# Designing a nanobody against a bis(5'-nucleosyl)-tetraphosphatase

The target is an asymmetrical bis(5'-nucleosyl)-tetraphosphatase from an unclassified member of the Candidatus Peregrinibacteria. The binder is a nanobody of 113 residues. All structures and outcomes here are computed predictions, and none is an experimental measurement.

Target sequence: MSLILKTIGAILYRIENNQILYLLLQYPDKAWGFPKGIQDTGETFEQTAKREIWEETGIKKLELDTNHKFEFDYFCFYDGIKHHKFATLFLAKTEDKKVKISHEHLNFEWLNFEDALQKLTYDNNKRILKQAQEIIDKEKLGQ

Starting nanobody: DVQLVESGGGLVQPGGSLRLSCAASESKLSKSTMAWYRQGPGEQRELVAVIVNDGDIAYADSVKGRFTISRDNAKNMVYLLMSNLRPEDTAVYYCNRFGKRPWGQGTQVTVSS

A model of the two together, with the target as the first chain:
């Protein structure tokens, strides 16, 4: 029987020298992905996203885009148990570049679009990154 | 940031039982997904059992039918009842919020004839 979990996080980006940089984290299974985590009882999705980003990266100041969220589900097998995860990611902007990863993550990187696309392990995350880049270009950089 | 204290370990014969306890001093465990992990000698730490904040429960195949995770929200406690213990269950057992670190001291369980 698989464990069913809701996980909420963000495609977190910042702009440096007119370049969009995305934050990726490396998980214990060595996969690269976006910061996200399990919802606590009584939280909204937005509250979960802000808490998980803060816990995993140390970043408190961010702008969540409540108009853009990306949803998908996946199965994973780690820590000896099969999981069915339903993920929700918000698009989120930060001015902070300093990251203090939580103990459970192996590494982090700020990457431009092309490098992030190549670094991401799973196809769902790659698809979502492409959609995020289009949105940011249309709103801020894509004239 | 949450301090968790494991207790209830000890020396037990094969086939015996123990109940492990997990206490938090300053946060409510009832709101979080909680897990028990174990690490045997020279082994990687493995997940043993999970209790989701809404009450769903999952076990590693190696302990199904023998171990029971539960929580008591009034006492702010999470438990692991271990029955029919085997030598391969010998490990340090840890509780934590699922997927979170750092680890506490853990509690040693030794199953030996």
């Amino acid at each position: 029987m698989s464990l069913i979990l809701k996980t909420i996080g963000a495609i977190l980006y910042r702009i440096e020298n007119n370049q969009i940089l995305y934050l990726l984290l490396q998980y214990p299974d060595k996969a690269w992905g976006f910061p996200k985590g399990i919802q606590d009882t009584g939280e909204t999705f937005e509250q979960t996203a802000k808490r998980e980003i803060w816990e995993e990266t140390g970043i408190k100041k961010l702008e969540l885009d409540t108009n853009h969220k990306f949803e998908f589900d996946y199965f994973c097998f780690y820590d000896g148990i099969k999981h069915h995860k339903f993920a929700t990611l918000f698009l989120a902007k930060t001015e902070d570049k300093k990251v203090k990863i939580s103990h459970e993550h192996l590494n982090f990187e700020w990457l431009n679009f092309e490098d992030a696309l190549q670094k991401l392990t799973y196809d769902n995350n790659k698809r979502i990154l492409k959609q995020a880049q289009e949105i940011i270009d249309k709103e801020k950089l894509g004239q | 940031d949450v301090q968790l204290v494991e207790s209830g370990g000890g020396l037990v014969q094969p086939g015996g039982s123990l109940r492990l306890s997990c206490a938090a001093s300053e946060s409510k465990l009832s709101k979080s997904t909680m897990a028990w992990y174990r690490q045997g000698p020279g082994e990687q730490r493995e997940l043993v059992a999970v209790i989701v904040n809404d009450g769903d429960i999952a076990y590693a195949d190696s302990v199904k039918g023998r171990f029971t995770i539960s929580r008591d929200n009034a006492k702010n406690m999470v438990y692991l009842l271990m029955s029919n213990l085997r030598p391969e269950d010998t490990a340090v057992y840890y509780c934590n919020r699922f997927g979170k670190r750092p680890w506490g001291q853990g509690t040693q369980v030794t199953v030996s004839s």

Numbering runs sequentially along each chain, without an antibody numbering scheme.

The target's site has three parts. Its strands supply a largely hydrophobic surface of L3, L5, I38, Y78, I81 and H83, along with the positive K85. Its helical part carries R51, W54 and the acidic E52, E55 and E56. Its loops contribute Q39, D40, T41, D79, H103 and E104.

Each step edits the current lead, the best design so far, and is judged against it.

## 1. R101->G

Given R101->G in CDR3, the model expects improved binding. The arginine lies against target H103 and E104 and hydrogen-bonds to the H103 backbone. Glycine gives these up and keeps only the backbone hydrogen bond to E104. The contacts do not explain the gain, though a more flexible loop may settle more easily. G101 is carried forward.

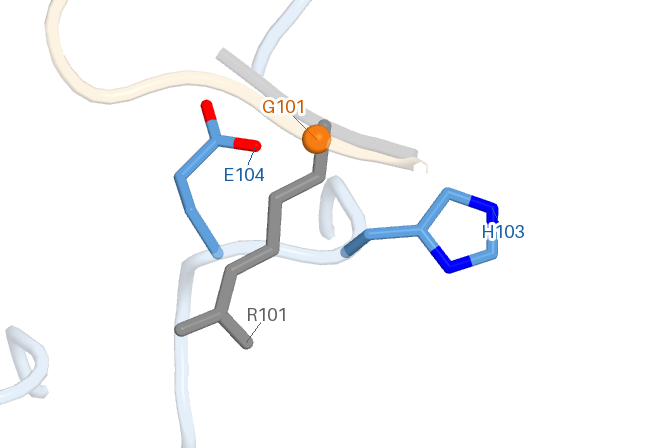
R101->G beside target H103 and E104, with the old side chain gray, the new one orange and target residues blue, as in all close-ups. Throughout, dashed lines are the polar contacts of just the one model drawn; the text counts only contacts that most of the models share.

## 2. R97->Q

The R97->Q variant is predicted to bind far less strongly than the current lead. In CDR3, R97 forms a salt bridge with target E55, despite the like charge of target R51 nearby. With neutral glutamine, the model cannot place the binder reliably. The charge pair is probably an anchor, and R97 stays.

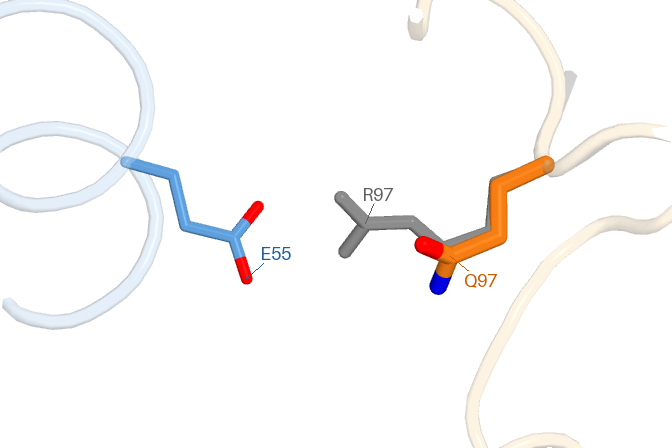
R97->Q near target E55, with the variant overlaid on the earlier design's pose.

## 3. K31->R

If K31->R were made in CDR1, predicted binding would be about the same. Both residues make a backbone-to-backbone hydrogen bond with target T41, although arginine loses lysine's packing there. A main-chain bond can survive a side-chain swap, which may explain the tolerance. The lead keeps K31.

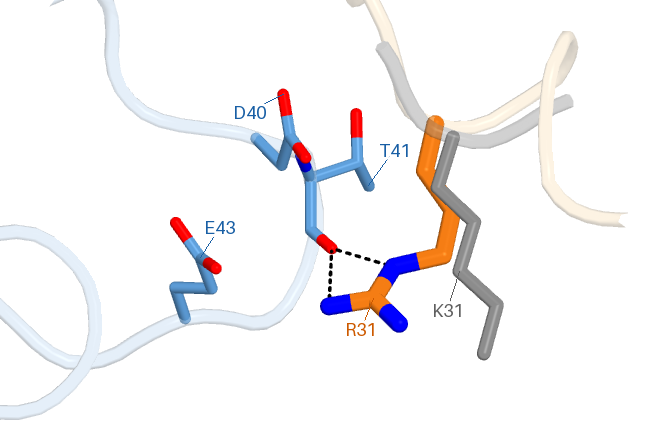
K31->R with target D40, T41 and E43.

## 4. G99->E

The G99->E variant looks, in the model, like a far better binder than the current lead. This CDR3 glycine only grazes target E104, whereas glutamate reaches target K85 and forms a salt bridge. The gain plausibly comes from giving that lysine an oppositely charged partner. E99 joins the lead.

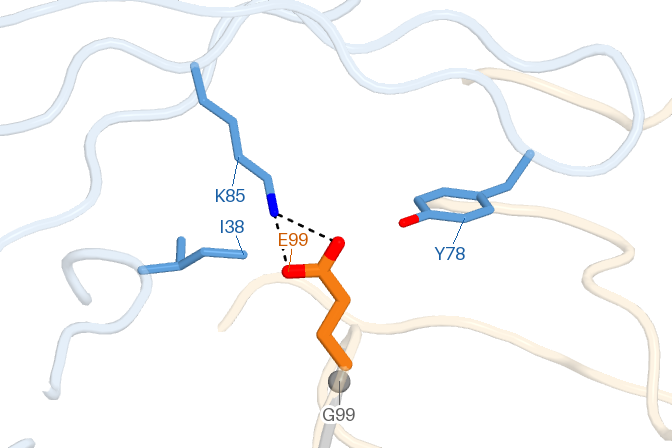
G99->E with target I38, Y78 and K85.

## 5. S32->F, V52->L, F98->L and P102->G

Together, S32->F, V52->L, F98->L and P102->G bring a large loss in predicted affinity. In CDR1, F32 trades a hydrogen bond to target D40 for packing. In CDR2, L52 only brushes target L3, I4 and L5, where valine rests against L3 and L5. In CDR3, L98 retains target L5 and I38 but loses H83, and G102 gives up proline's contact with target H103.

The binder also shifts, and its K100 loses salt bridges to target E56 and E104. No single edit can be blamed, and the set is dropped.

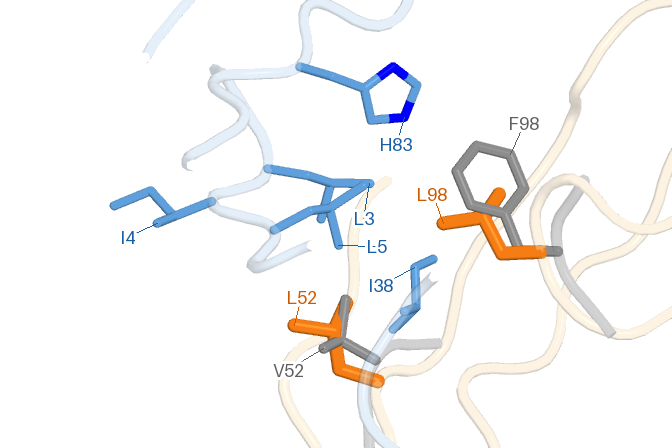
F98->L and V52->L with target L3, I4, L5, I38 and H83.

## 6. E99->M

Per the model, E99->M probably impairs recognition of the target. Methionine lies against target Y78 in place of the salt bridge to K85. Elsewhere, binder N53 bonds to target T41 through its backbone instead of its side chain, and binder E46 is no longer close to the like-charged target D79. Nonpolar contact seems a poor substitute for the charge pair, so E99 remains.

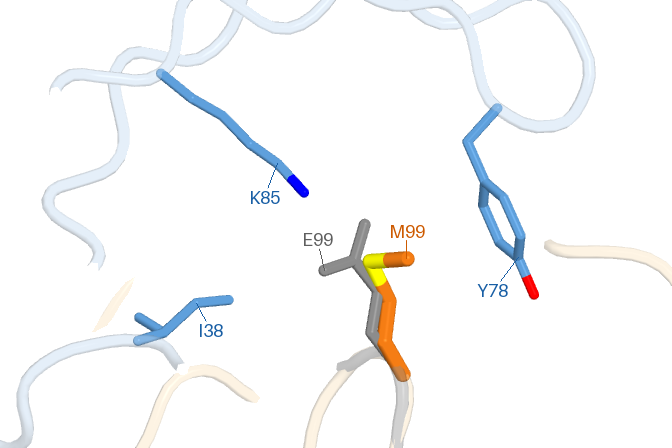
E99->M with target I38, Y78 and K85.

## 7. F98->S

With F98->S, the model expects greatly diminished binding. The phenylalanine sits against target L5, I38 and H83, and the serine variant has no dependable placement. A small polar side chain presumably leaves this hydrophobic patch uncovered. The edit is discarded.

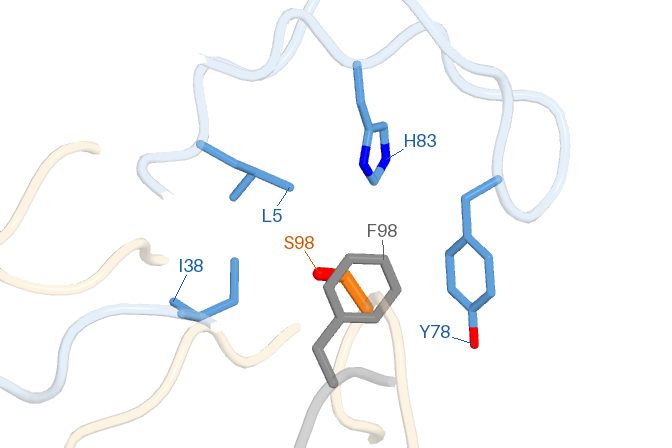
F98->S with target L5, I38, Y78 and H83.

## 8. K28->R, K31->R, S32->N and V50->A

The variant combining K28->R, K31->R, S32->N and V50->A is computed to bind far less strongly than the current lead. In the lead's CDR1, K28 has no consistent partner, K31 engages target T41, and S32 hydrogen-bonds to target D40. V50, in CDR2, rests on target L3.

The model is unsure where the variant sits, so its contacts cannot be read. K31->R alone is neutral in step 3, which points toward the other edits or their combination. None is kept.

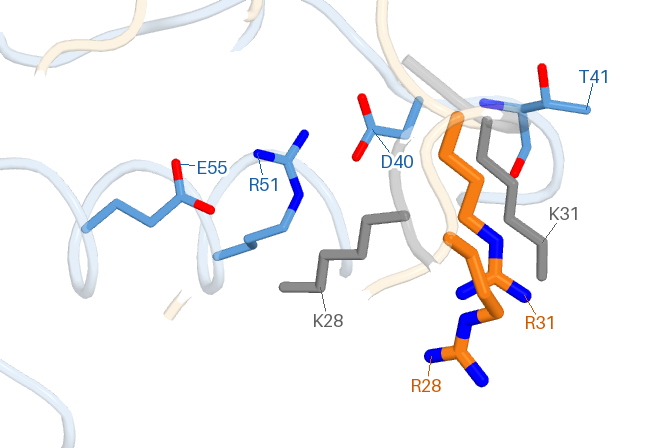
K31->R and K28->R with target D40, T41, R51 and E55, the variant overlaid on the earlier design's pose.

## 9. G101->P

If G101->P were made, predicted binding would be severely compromised. Proline presses against target H103 and E104, but the backbone hydrogen bond to E104 disappears. Binder P102 also loses target H103, and framework L47 loses its packing on target D79.

Proline lacks an amide hydrogen and restricts the main chain. Either feature could cost the bond that both arginine and glycine make here. G101 stays.

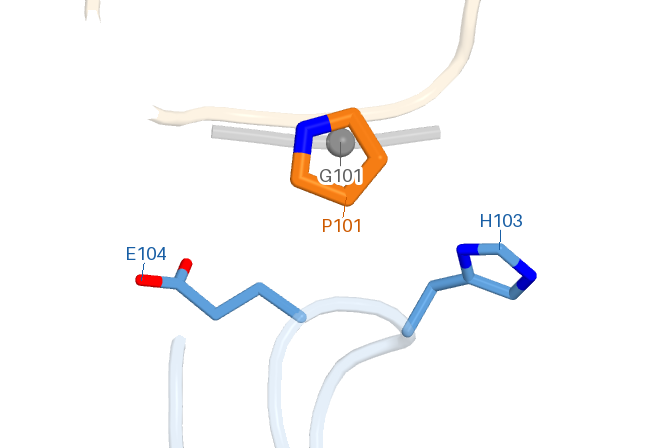
G101->P with target H103 and E104.

## 10. K31->L, V50->Y, N53->F and D56->E

With K31->L, V50->Y, N53->F and D56->E, the model sees a much worse binder than the current lead. In the lead, K31 and CDR2's N53 hydrogen-bond to target T41, and N53 also bonds to the target Q39 backbone. V50 sits on target L3, which D56 of CDR2 just skims.

No credible binding arrangement emerges for the variant. Aromatic bulk at 50 and 53 may crowd the interface, and phenylalanine cannot make asparagine's side-chain bonds, but these causes are not separated. The lead is unchanged.

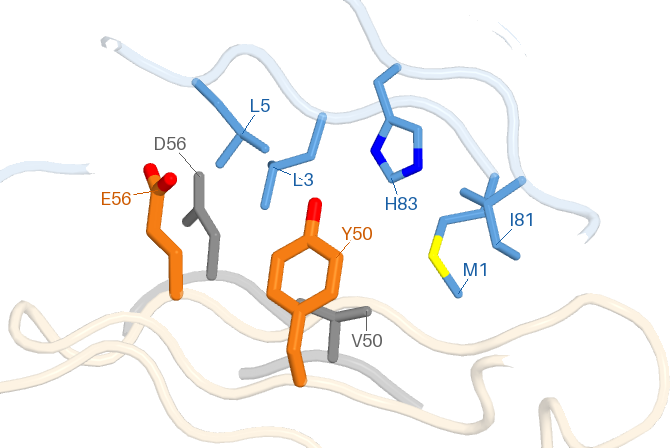
V50->Y and D56->E with target M1, L3, L5, I81 and H83.

## 11. S32->I, M34->V, V52->T and F98->L

The set S32->I, M34->V, V52->T and F98->L gives a gain in predicted affinity. I32 exchanges the hydrogen bond to target D40 for a glancing contact. Position 34, in CDR1, has no lasting target contact with either residue. T52 touches target L3 and L5 more lightly than valine, and L98 holds target L5 and I38 without H83.

These lighter contacts do not account for the gain, and no one edit earns the credit. Since F98->L also appears in step 5, leucine is evidently acceptable with some companions. All four edits enter the lead.

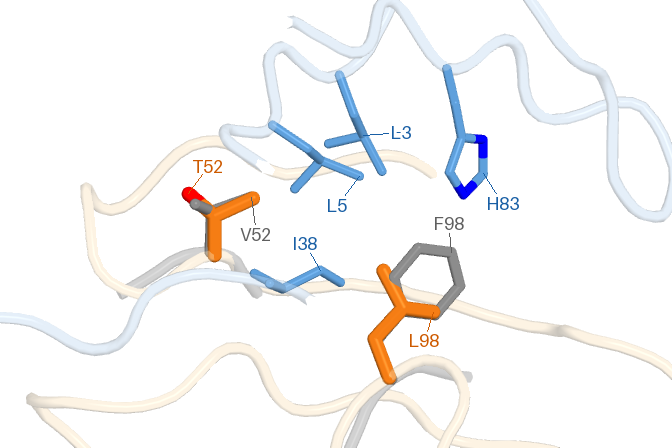
F98->L and V52->T with target L3, L5, I38 and H83.

## 12. E99->W

According to the model, E99->W probably weakens recognition of the target. Tryptophan lies against target Y78 and H83 but cannot form the salt bridge to K85. As with methionine, added packing apparently fails to repay the lost charge pair. E99 is retained.

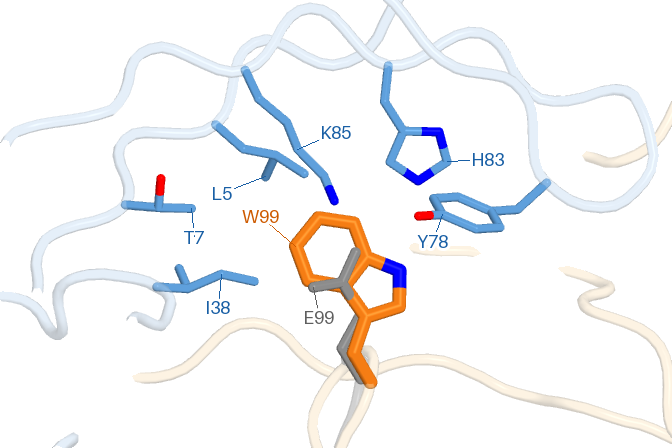
E99->W with target L5, T7, I38, Y78, H83 and K85.

## 13. K31->R

Given K31->R in the current lead, the model expects essentially unaltered binding. This time arginine preserves both the main-chain hydrogen bond and the packing with target T41. The two long, basic side chains seem interchangeable here, and K31 stays.

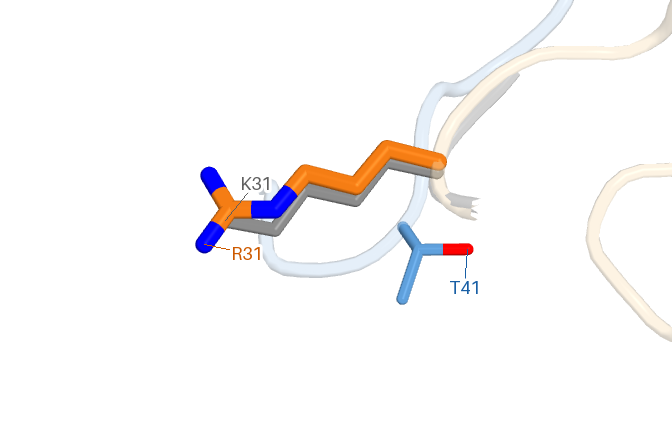
K31->R beside target T41.

## 14. N53->V

The N53->V variant is predicted to bind less strongly than the current lead. Asparagine hydrogen-bonds to target T41 and the Q39 backbone, while valine makes only faint contact with T41. This target loop appears to need a polar partner, which valine's hydrocarbon side chain cannot be. N53 is kept.

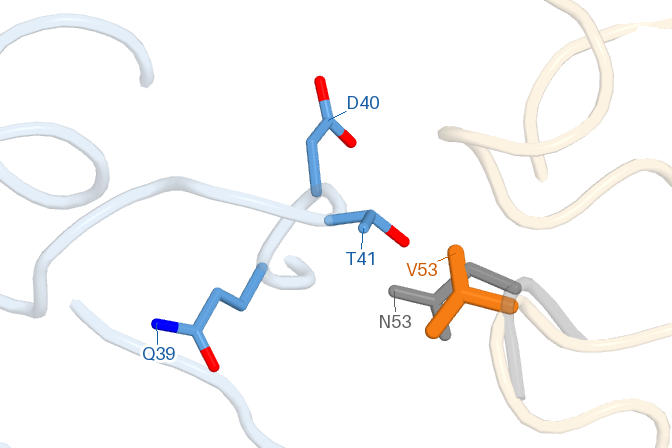
N53->V with target Q39, D40 and T41.

## 15. I32->N, L98->A, E99->S and P102->M

If I32->N, L98->A, E99->S and P102->M were made together, predicted binding would suffer greatly. In the lead, these positions respectively brush target D40, cover L5 and I38, pair with K85 and rest on H103. The variant cannot be positioned with confidence. Shrinking 98 and neutralizing 99 are likely contributors, given the earlier single edits there, but neither is isolated. The set is dropped.

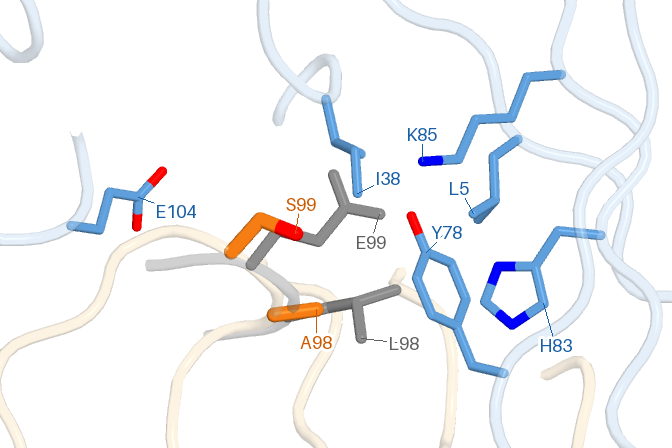
E99->S and L98->A with target L5, I38, Y78, H83, K85 and E104.

## 16. T33->N

The T33->N variant is modelled as a far worse binder than the current lead. Both residues at this CDR1 position lightly touch target L5 and I38, and binder L98 even gains contact with target H83. The contacts leave the loss unexplained. Threonine's branched shape may help support the loop, and T33 stays.

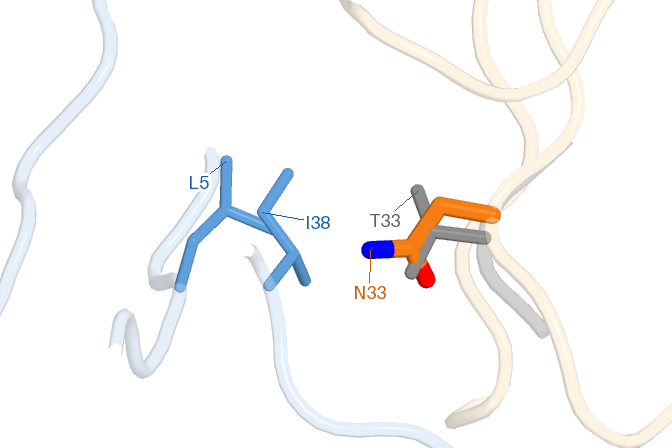
T33->N with target L5 and I38.

## 17. T33->Y

T33->Y gives a loss in predicted affinity, though a milder one than asparagine. Tyrosine goes beyond threonine's light touch, packing against target L5 and I38 and hydrogen-bonding to the I4 backbone. However, binder N53 loses its bond to the target Q39 backbone, and binder D1 comes near the like-charged target E55. Those costs may outweigh the new contacts. The lead keeps T33.

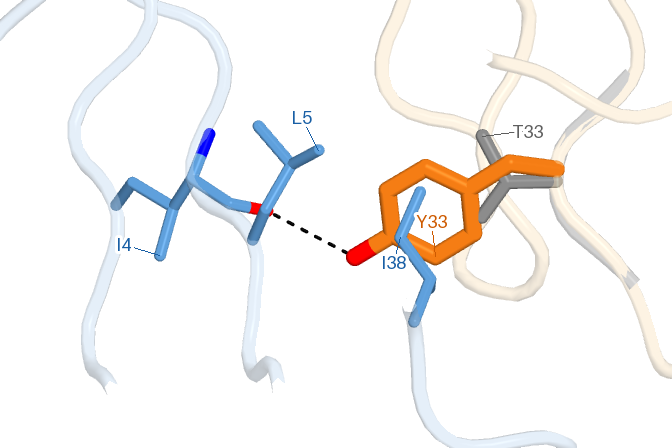
T33->Y with target I4, L5 and I38.

## 18. I32->D, T52->N, N53->D and P102->V

Per the model, combining I32->D, T52->N, N53->D and P102->V probably impairs recognition severely. In the lead, I32 grazes target D40, T52 grazes target L3 and L5, N53 bonds to target Q39 and T41, and P102 rests on target H103. No trustworthy placement is found for the variant. New aspartates near target D40 could be repelled, though this is not tested separately. None of the edits is kept.

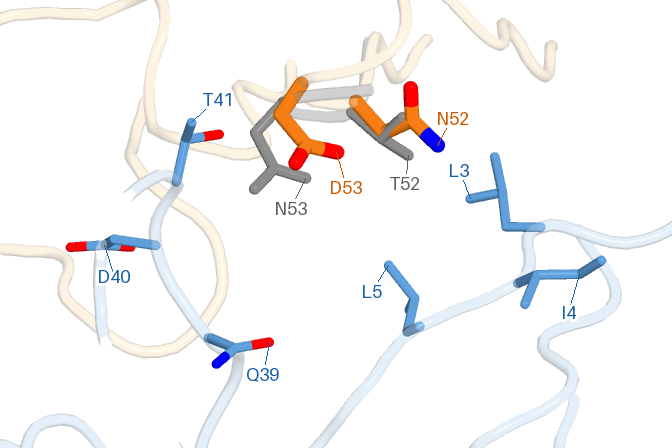
N53->D and T52->N with target L3, I4, L5, Q39, D40 and T41, the variant overlaid on the earlier design's pose.

## The final design

The best design overall comes from step 11 and carries S32->I, M34->V, V52->T, F98->L, G99->E and R101->G. It is predicted to bind far better than the starting nanobody, with moderate confidence in the modelled interface.

Final sequence: DVQLVESGGGLVQPGGSLRLSCAASESKLSKITVAWYRQGPGEQRELVAVITNDGDIAYADSVKGRFTISRDNAKNMVYLLMSNLRPEDTAVYYCNRLEKGPWGQGTQVTVSS

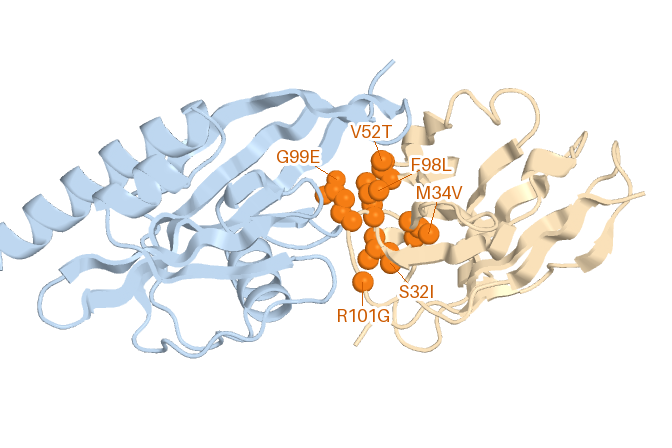
The final complex, with the target pale blue, the binder pale orange and side chains that differ from the start as orange spheres.

## What this target wants from a binder

The predictions favor a CDR3 that matches both charge and hydrophobic surface. That means arginine at 97 for target E55, a sizeable hydrophobic residue such as leucine or phenylalanine at 98 for target L5 and I38, and glutamate at 99 for target K85. Glycine is preferred at 101, where the backbone bonds to target E104.

In the other loops, they favor asparagine at 53 for target Q39 and T41, threonine at 33, and either lysine or arginine at 31. The final model also pairs binder K100 with target E52, E55 and E56. Binder P102 rests on target H103, V50 and A58 on L3, and L47 on D79 and I81. None of these five binder positions is tested alone.

The predictions argue against removing the charge at 97 or 99, a small polar residue at 98, proline at 101, valine at 53, and asparagine or tyrosine at 33. Extra packing is disfavored here when it comes at the cost of a salt bridge or a backbone hydrogen bond.